# Fitting a nanobody to a DUF493 family protein

A surface that mixes acidic side chains with prolines and other nonpolar groups poses a chemical problem. A binder must cover the nonpolar patches without stranding a charge or leaving a buried backbone group unpaired. The target here, a DUF493 family protein from Victivallis, presented such a surface to a nanobody.

Target sequence, possibly one domain of the protein: MAKQIDPQKQELRFPVDWEFRVIVETAKAEAARPALAAVLEKYEQPPLLHNGLNSSSGRYQTFKAPATLISREMMEALAADLAAVEGVKFVL

Starting nanobody: DVQLVESGGGLVQPGGSLRLSCAASESFFSRYAMAWYRQGPGEQRELVAVITSKGETAYADSVKGRFTISRDNAKNMVYLLMSNLRPEDTAVYYCNRFPTDPWGQGTQVTVSS

Residues are numbered sequentially along each chain, not by an antibody convention. All structures and effects on binding were computed, and none was tested experimentally.

Initially, the nanobody's CDR1 and CDR2 loops met the target around Glu44, its CDR3 lay against target Asp17 and Pro46, and its framework reached target residues 13 to 17. Each mutant was built on, and compared with, the baseline: the best design up to that point. All replacements were in the binder.

## 1. S53P and A58I

In the binder's CDR2, Ser53 hydrogen-bonded to target Glu44 through both backbone and side chain, while Ala58 packed against target Pro15 and Ile70. There was reason to expect that S53P with A58I made binding much weaker. No reliable pose emerged. Proline can supply neither hydrogen bond, and isoleucine may have crowded the interface, but the two effects were not separated.

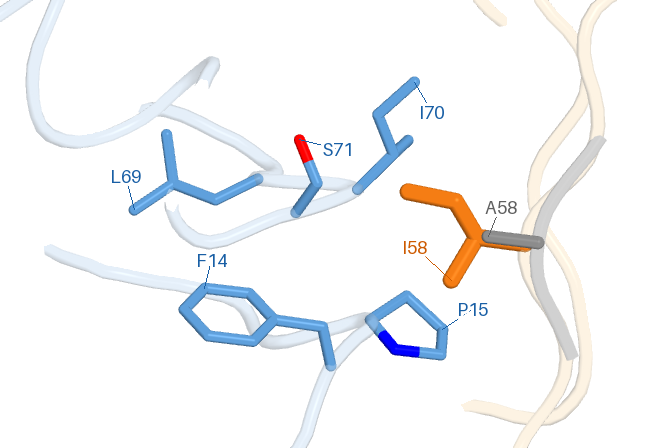
A58I is laid onto the earlier pose near target Pro15 and Ile70, with the old side chain gray, the new one orange and target residues blue. Here and below, any dashes link polar atoms that lie close in one sampled model; only those that persist from model to model count as bonds in the text.

## 2. R31G and T52F

Binder Arg31, in CDR1, formed a salt bridge with target Glu41, and Thr52, in CDR2, grazed target Glu44 and Ile70. R31G with T52F was predicted to reduce affinity. The complex could not be modeled with confidence, so the lost charge and the added ring both remained possible causes.

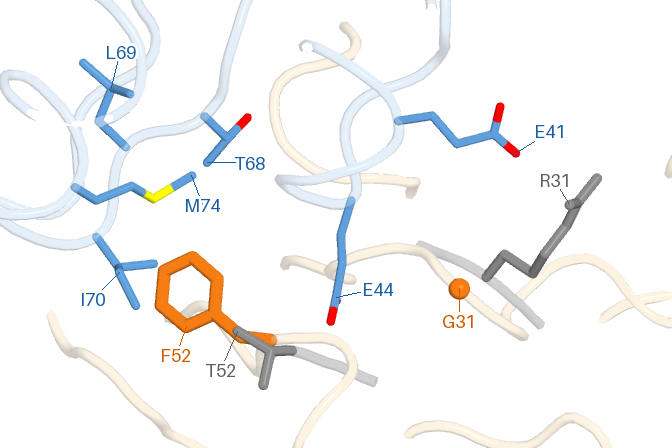
T52F and R31G are laid onto the earlier pose near target Glu41, Glu44 and Ile70.

## 3. R31P

R31P alone replaced the binder arginine that paired with target Glu41. The change was predicted to hurt binding severely, and the pose was uncertain. Proline both removed the charge and restricted the backbone, either of which might have unsettled CDR1 in this baseline.

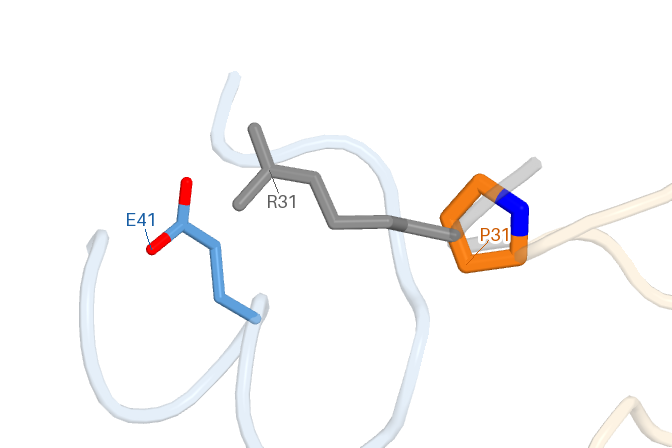
R31P is shown with target Glu41.

## 4. V50L and P99H

Binder Val50, in CDR2, packed against target Pro15, Thr68 and Ile70, and Pro99, in CDR3, rested on target Asp17. With V50L and P99H in place, predicted binding was weaker than for the baseline. No dependable pose was found. Leucine may have been too long for the space valine filled, although histidine could also have contributed.

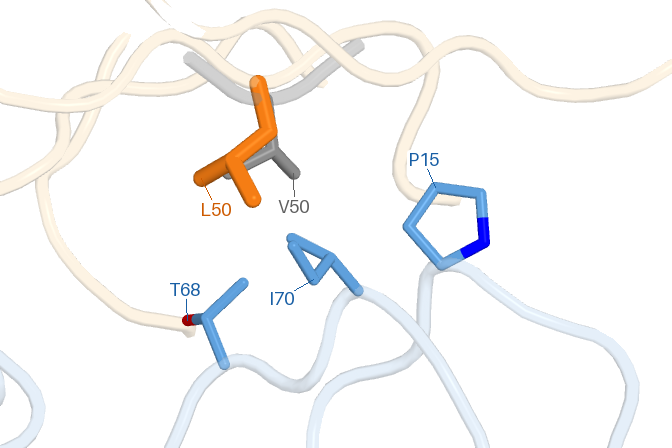
V50L is shown with target Pro15, Thr68 and Ile70.

## 5. T52N

Binder Thr52, only lightly in contact with target Glu44 and Ile70, became asparagine. T52N gave a far worse predicted binder, with no trustworthy pose. Such slight contacts did not explain so large a loss.

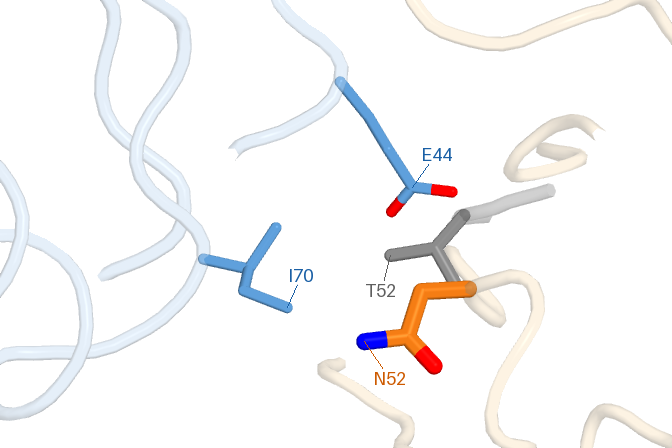
T52N is shown with target Glu44 and Ile70.

## 6. K54R

Binder Lys54, in CDR2, just brushed target Glu44. With K54R, the nanobody was expected to grip the target much less well. Its placement was uncertain, and the contacts offered no reason why a replacement that conserved charge fared so poorly.

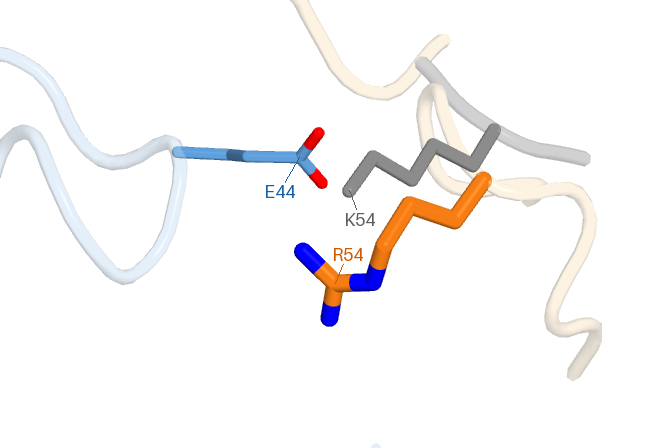
K54R is shown with target Glu44.

## 7. Y32H and V50F

Binder Tyr32, in CDR1, lay on target Gln45, Pro46 and Pro47, while Val50 sat against target Pro15, Thr68 and Ile70. There was reason to expect that Y32H with V50F greatly weakened binding. Again no convincing pose emerged. Both enlargements of Val50 had now accompanied losses, suggesting limited room, though neither was tried alone.

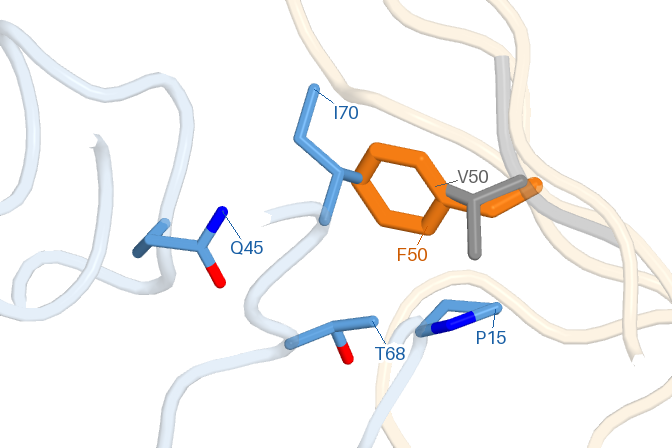
V50F is shown with target Pro15, Gln45, Thr68 and Ile70.

## 8. R31Y and R97Q

Binder Arg31 paired with target Glu41, and Arg97, in CDR3, packed on target Pro46. R31Y with R97Q was predicted to reduce affinity sharply. The pose was unresolved. Removing two positive charges plausibly lessened attraction to this acidic site.

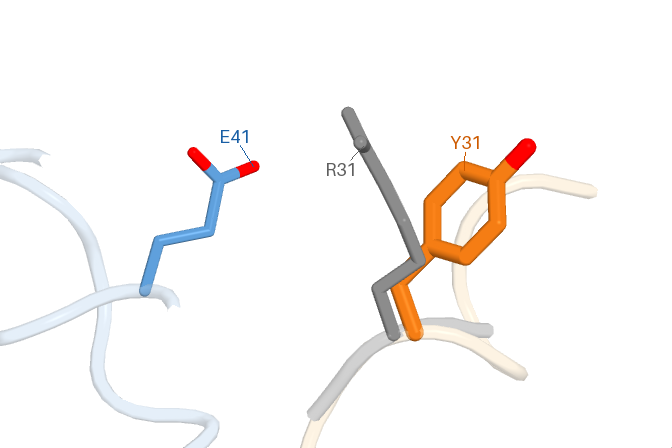
R31Y is shown with target Glu41.

## 9. A33Q and T100D

The backbone of binder Ala33, in CDR1, hydrogen-bonded to target Glu44, whereas Thr100, in CDR3, made no lasting contact. Together, A33Q and T100D were predicted to help binding greatly, and this mutant became the baseline.

Binder Gln33 kept the bond to target Glu44 and added one to the backbone of target Thr68, while Asp100 only skimmed target Pro46 and Leu48. Glutamine's long reach and terminal amide probably tied two target segments to one binder residue, although the pairing left its share of the gain uncertain.

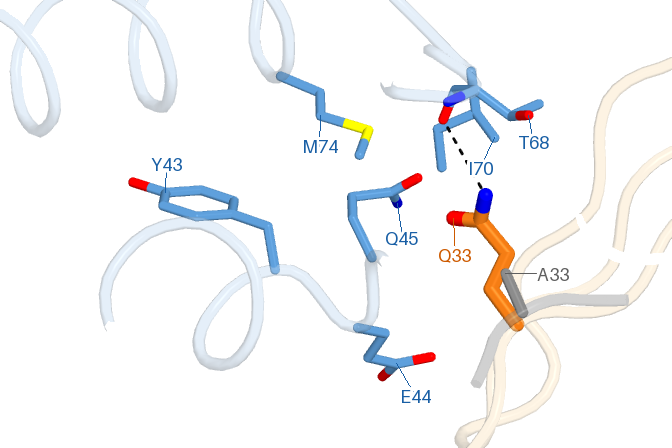
A33Q is shown with target Glu44, Gln45 and Thr68.

## 10. Y32T and F98V

In the new baseline, binder Tyr32 only grazed target Glu44, and Phe98, in CDR3, packed on target Asp17, Pro66 and Ala67. With Y32T and F98V in place, predicted binding was about the same, so neither was kept. Binder Val98 packed on target Pro46 and Ala67, and Arg97 gained a backbone hydrogen bond to target Thr68. Rearranged contacts apparently made up for the missing rings.

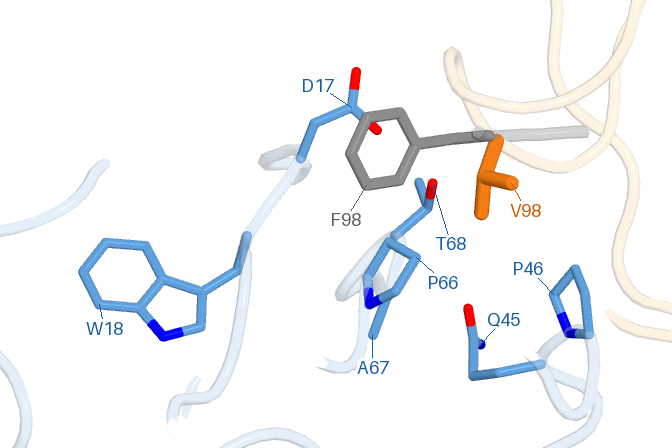
F98V is shown with target Asp17, Pro46, Pro66 and Ala67.

## 11. R97L and P99D

Binder Arg97 packed on target Pro46, and Pro99 now touched target Pro46 and Pro66. R97L with P99D gave a much worse predicted binder. Binder Leu97 held no steady contact, and Asp99 sat close to target Asp17. Repulsion between the carboxylates was a likely cause, perhaps compounded by the loss of arginine.

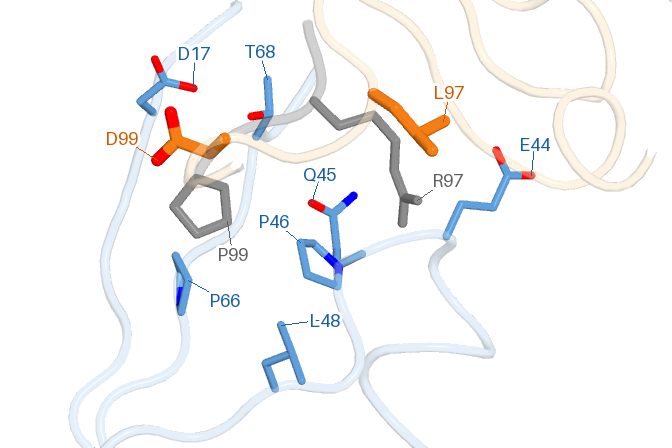
P99D and R97L are shown with target Asp17, Pro46 and Pro66.

## 12. P99R

P99R alone replaced the binder proline lying against target Pro46 and Pro66. With it, the nanobody was expected to grip the target better, and the mutant became the baseline. Binder Arg99 packed on target Asp17, formed a salt bridge with it and hydrogen-bonded to the backbone of target Trp18. A long, positive hydrogen-bond donor seemed to suit the spot where aspartate had met a like charge.

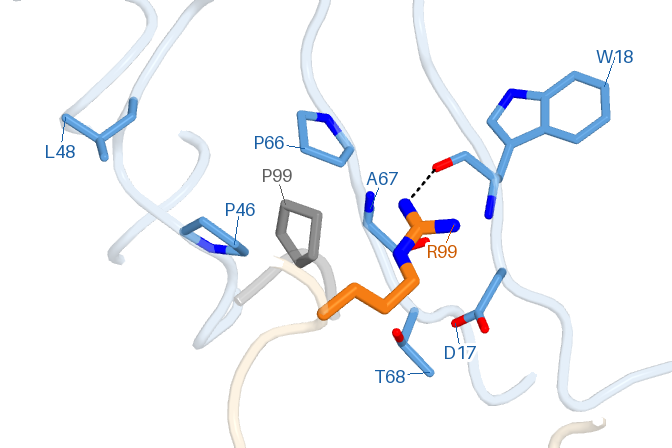
P99R is shown with target Asp17, Trp18, Pro46 and Pro66.

## 13. R31K and Q33N

Binder Arg31 now barely reached target Glu44, while Gln33 packed on that glutamate and linked it to the backbone of target Thr68. There was reason to expect that R31K with Q33N made binding far weaker. Binder Lys31 gained a salt bridge with target Glu41, but Asn33 kept only a bond between its backbone and that of target Glu44. Binder Arg99 also lost its salt bridge. Asparagine, one methylene shorter than glutamine, probably could not span the gap to target Thr68.

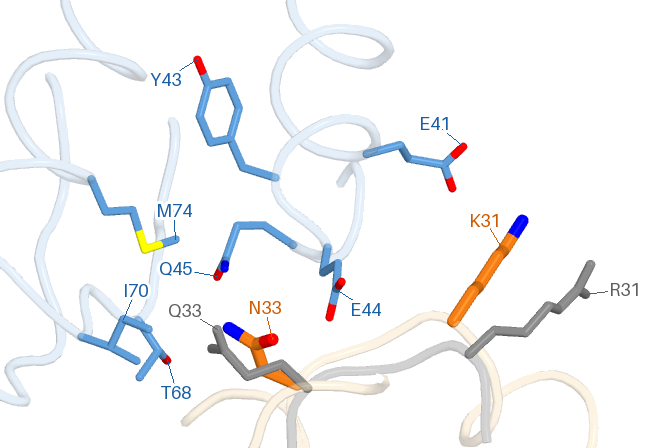
Q33N and R31K are shown with target Glu41, Glu44 and Thr68.

## 14. Q33N and Y59F

Binder Gln33 linked target Glu44 and Thr68, and Tyr59, in CDR2, lightly touched target Phe14 and Pro15. Q33N with Y59F was predicted to reduce affinity greatly. Binder Phe59 kept the same faint contacts, but the bond to target Thr68 and the salt bridge of binder Arg99 vanished again. The repeated loss pointed toward the shared replacement, Q33N.

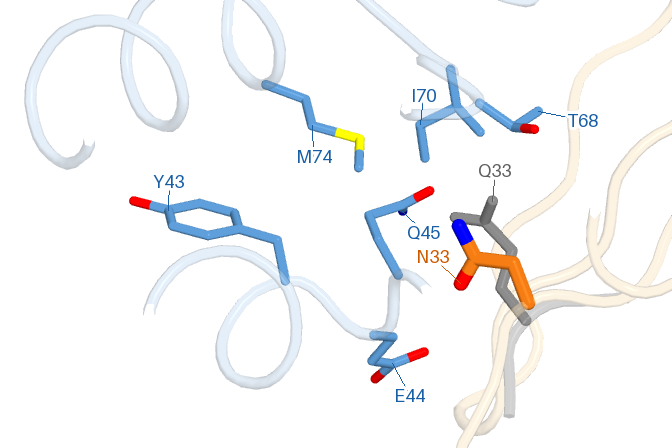
Q33N is shown with target Glu44, Gln45 and Thr68.

## 15. R31V and T52R

Binder Arg31 grazed target Glu44, and Thr52 now packed on target Ile70. R31V with T52R was predicted to be roughly neutral for binding, and the baseline stood. Binder Val31 remained peripheral, while Arg52 formed a salt bridge with target Glu44 and packed on target Ile70 and Met74. The cost of desolvating and ordering arginine may have offset these new contacts.

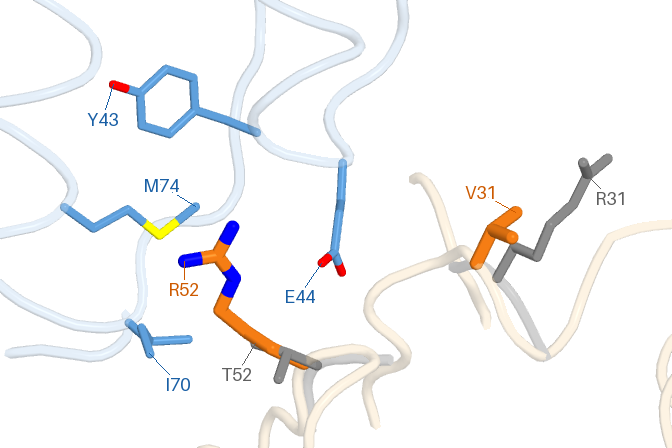
T52R and R31V are shown with target Glu44, Ile70 and Met74.

## 16. R31V and S53Q

Binder Arg31 lay at the edge of target Glu44, to which Ser53 made two hydrogen bonds. With R31V and S53Q in place, predicted binding was weaker than for the baseline. Binder Gln53 retained only the backbone bond. Since R31V had been tolerated in the preceding mutant, S53Q was the likelier cause, perhaps because it gave up the hydroxyl's bond without compensation.

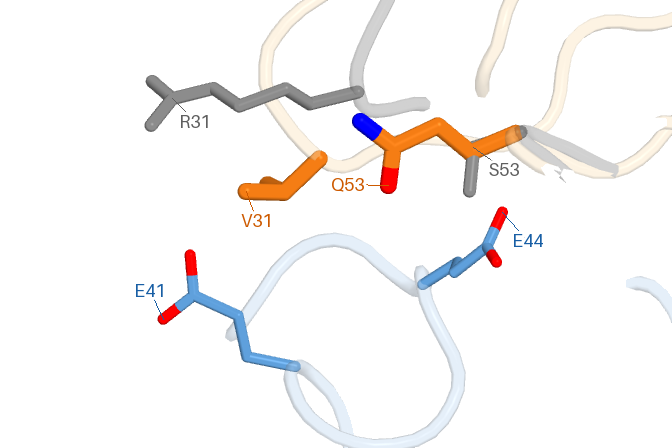
S53Q and R31V are shown with target Glu41 and Glu44.

## 17. Q33I and R99Y

Binder Gln33 bonded to target Glu44 and Thr68, and Arg99 to target Asp17 and Trp18. Q33I with R99Y gave a worse predicted binder. Binder Ile33 kept a backbone bond to target Glu44 and packed on target Glu44, Thr68 and Met74, while Tyr99 packed on target Asp17 and Pro66. Added packing apparently did not repay the polar bonds lost at the two positions.

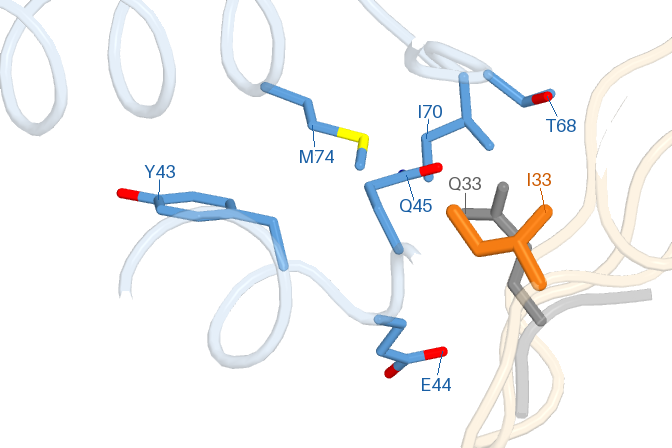
Q33I is shown with target Glu44, Thr68 and Met74.

## 18. R31K and Y59A

Binder Arg31 brushed target Glu44, and Tyr59 brushed target Phe14 and Pro15. With R31K and Y59A, the nanobody was expected to grip the target about as well as before, and neither was retained. Contacts at both positions stayed slight. This tolerance further implicated Q33N in mutants 13 and 14.

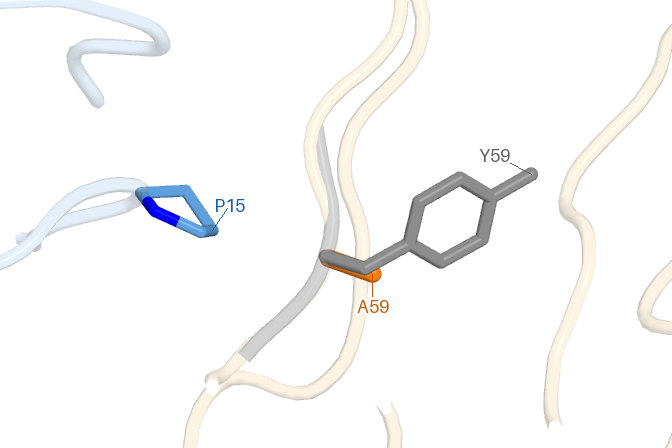
Y59A is shown with target Pro15.

## 19. S53R and F98S

Binder Ser53 made two hydrogen bonds to target Glu44, and Phe98 packed on target Gln45 and Pro46. There was reason to expect that S53R with F98S made binding stronger, and both were carried forward.

Binder Arg53 kept the backbone bond and packed on target Glu44, while Ser98 still touched target Pro46. Binder Tyr32 gained a hydrogen bond to target Glu41 and packing on target Glu44 and Gln45, but Arg99 lost its salt bridge and its bond to target Trp18. Extra positive charge near the glutamate, or a smaller residue 98 letting CDR1 settle, may have outweighed those losses.

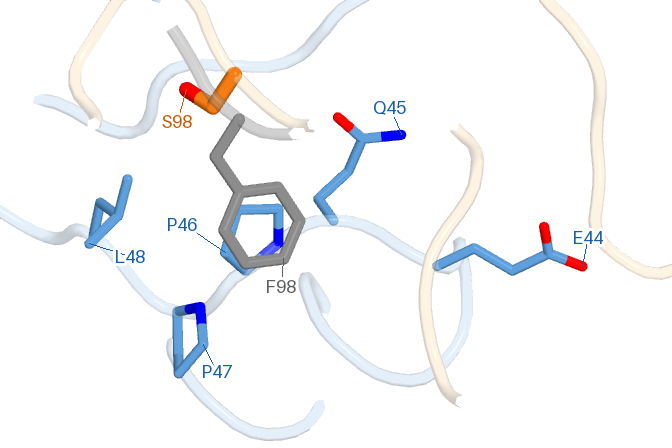
F98S is shown with target Gln45, Pro46 and Pro47.

## The resulting design

Mutant 19 was the best design overall, carrying A33Q, S53R, F98S, P99R and T100D. Its interface was modeled with confidence, and it was predicted to bind far better than the starting nanobody.

Final nanobody: DVQLVESGGGLVQPGGSLRLSCAASESFFSRYQMAWYRQGPGEQRELVAVITRKGETAYADSVKGRFTISRDNAKNMVYLLMSNLRPEDTAVYYCNRSRDDPWGQGTQVTVSS

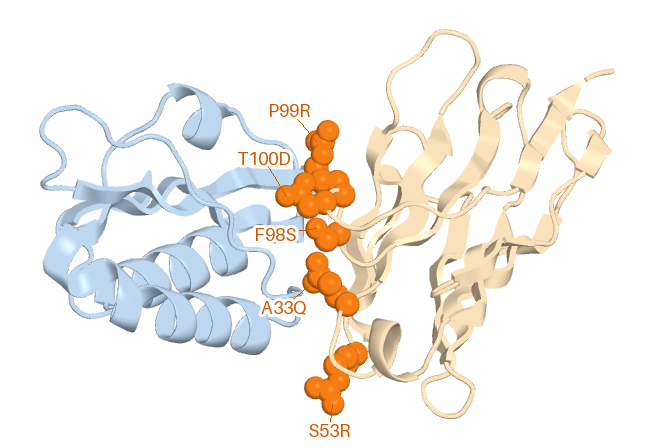
The final complex is shown with the target pale blue, the binder pale orange and the side chains that differ from the start as orange spheres.

## What the target favors

The predictions favored a hydrogen-bonded center at target Glu44 and Thr68. Glutamine at binder position 33 reached both, and mutants with shorter asparagine or nonpolar isoleucine there fared worse. Position 53 supplied another backbone bond to target Glu44, with serine or arginine preferred and proline best avoided.

Near target Asp17, which binder Tyr37 also hydrogen-bonded, the predictions favored arginine at position 99 and argued against aspartate, although the salt bridge itself did not persist. Acidic residues were not excluded everywhere: binder Asp100 finally bonded to target His50 despite lying near target Glu19, and binder Asp61 paired with target Arg13.

The patch formed by target Pro15, Thr68 and Ile70 was covered by binder Leu47, Val50 and Ala58. Mutants that enlarged the last two fared poorly, though always with a second replacement. Once Gln33 and Asp100 were present, binder positions 31, 32, 59 and 98 tolerated smaller side chains. Overall, the predictions favored compact packing on the nonpolar patch, polar side chains long enough to reach the target's backbone, and positive charge beside target Asp17.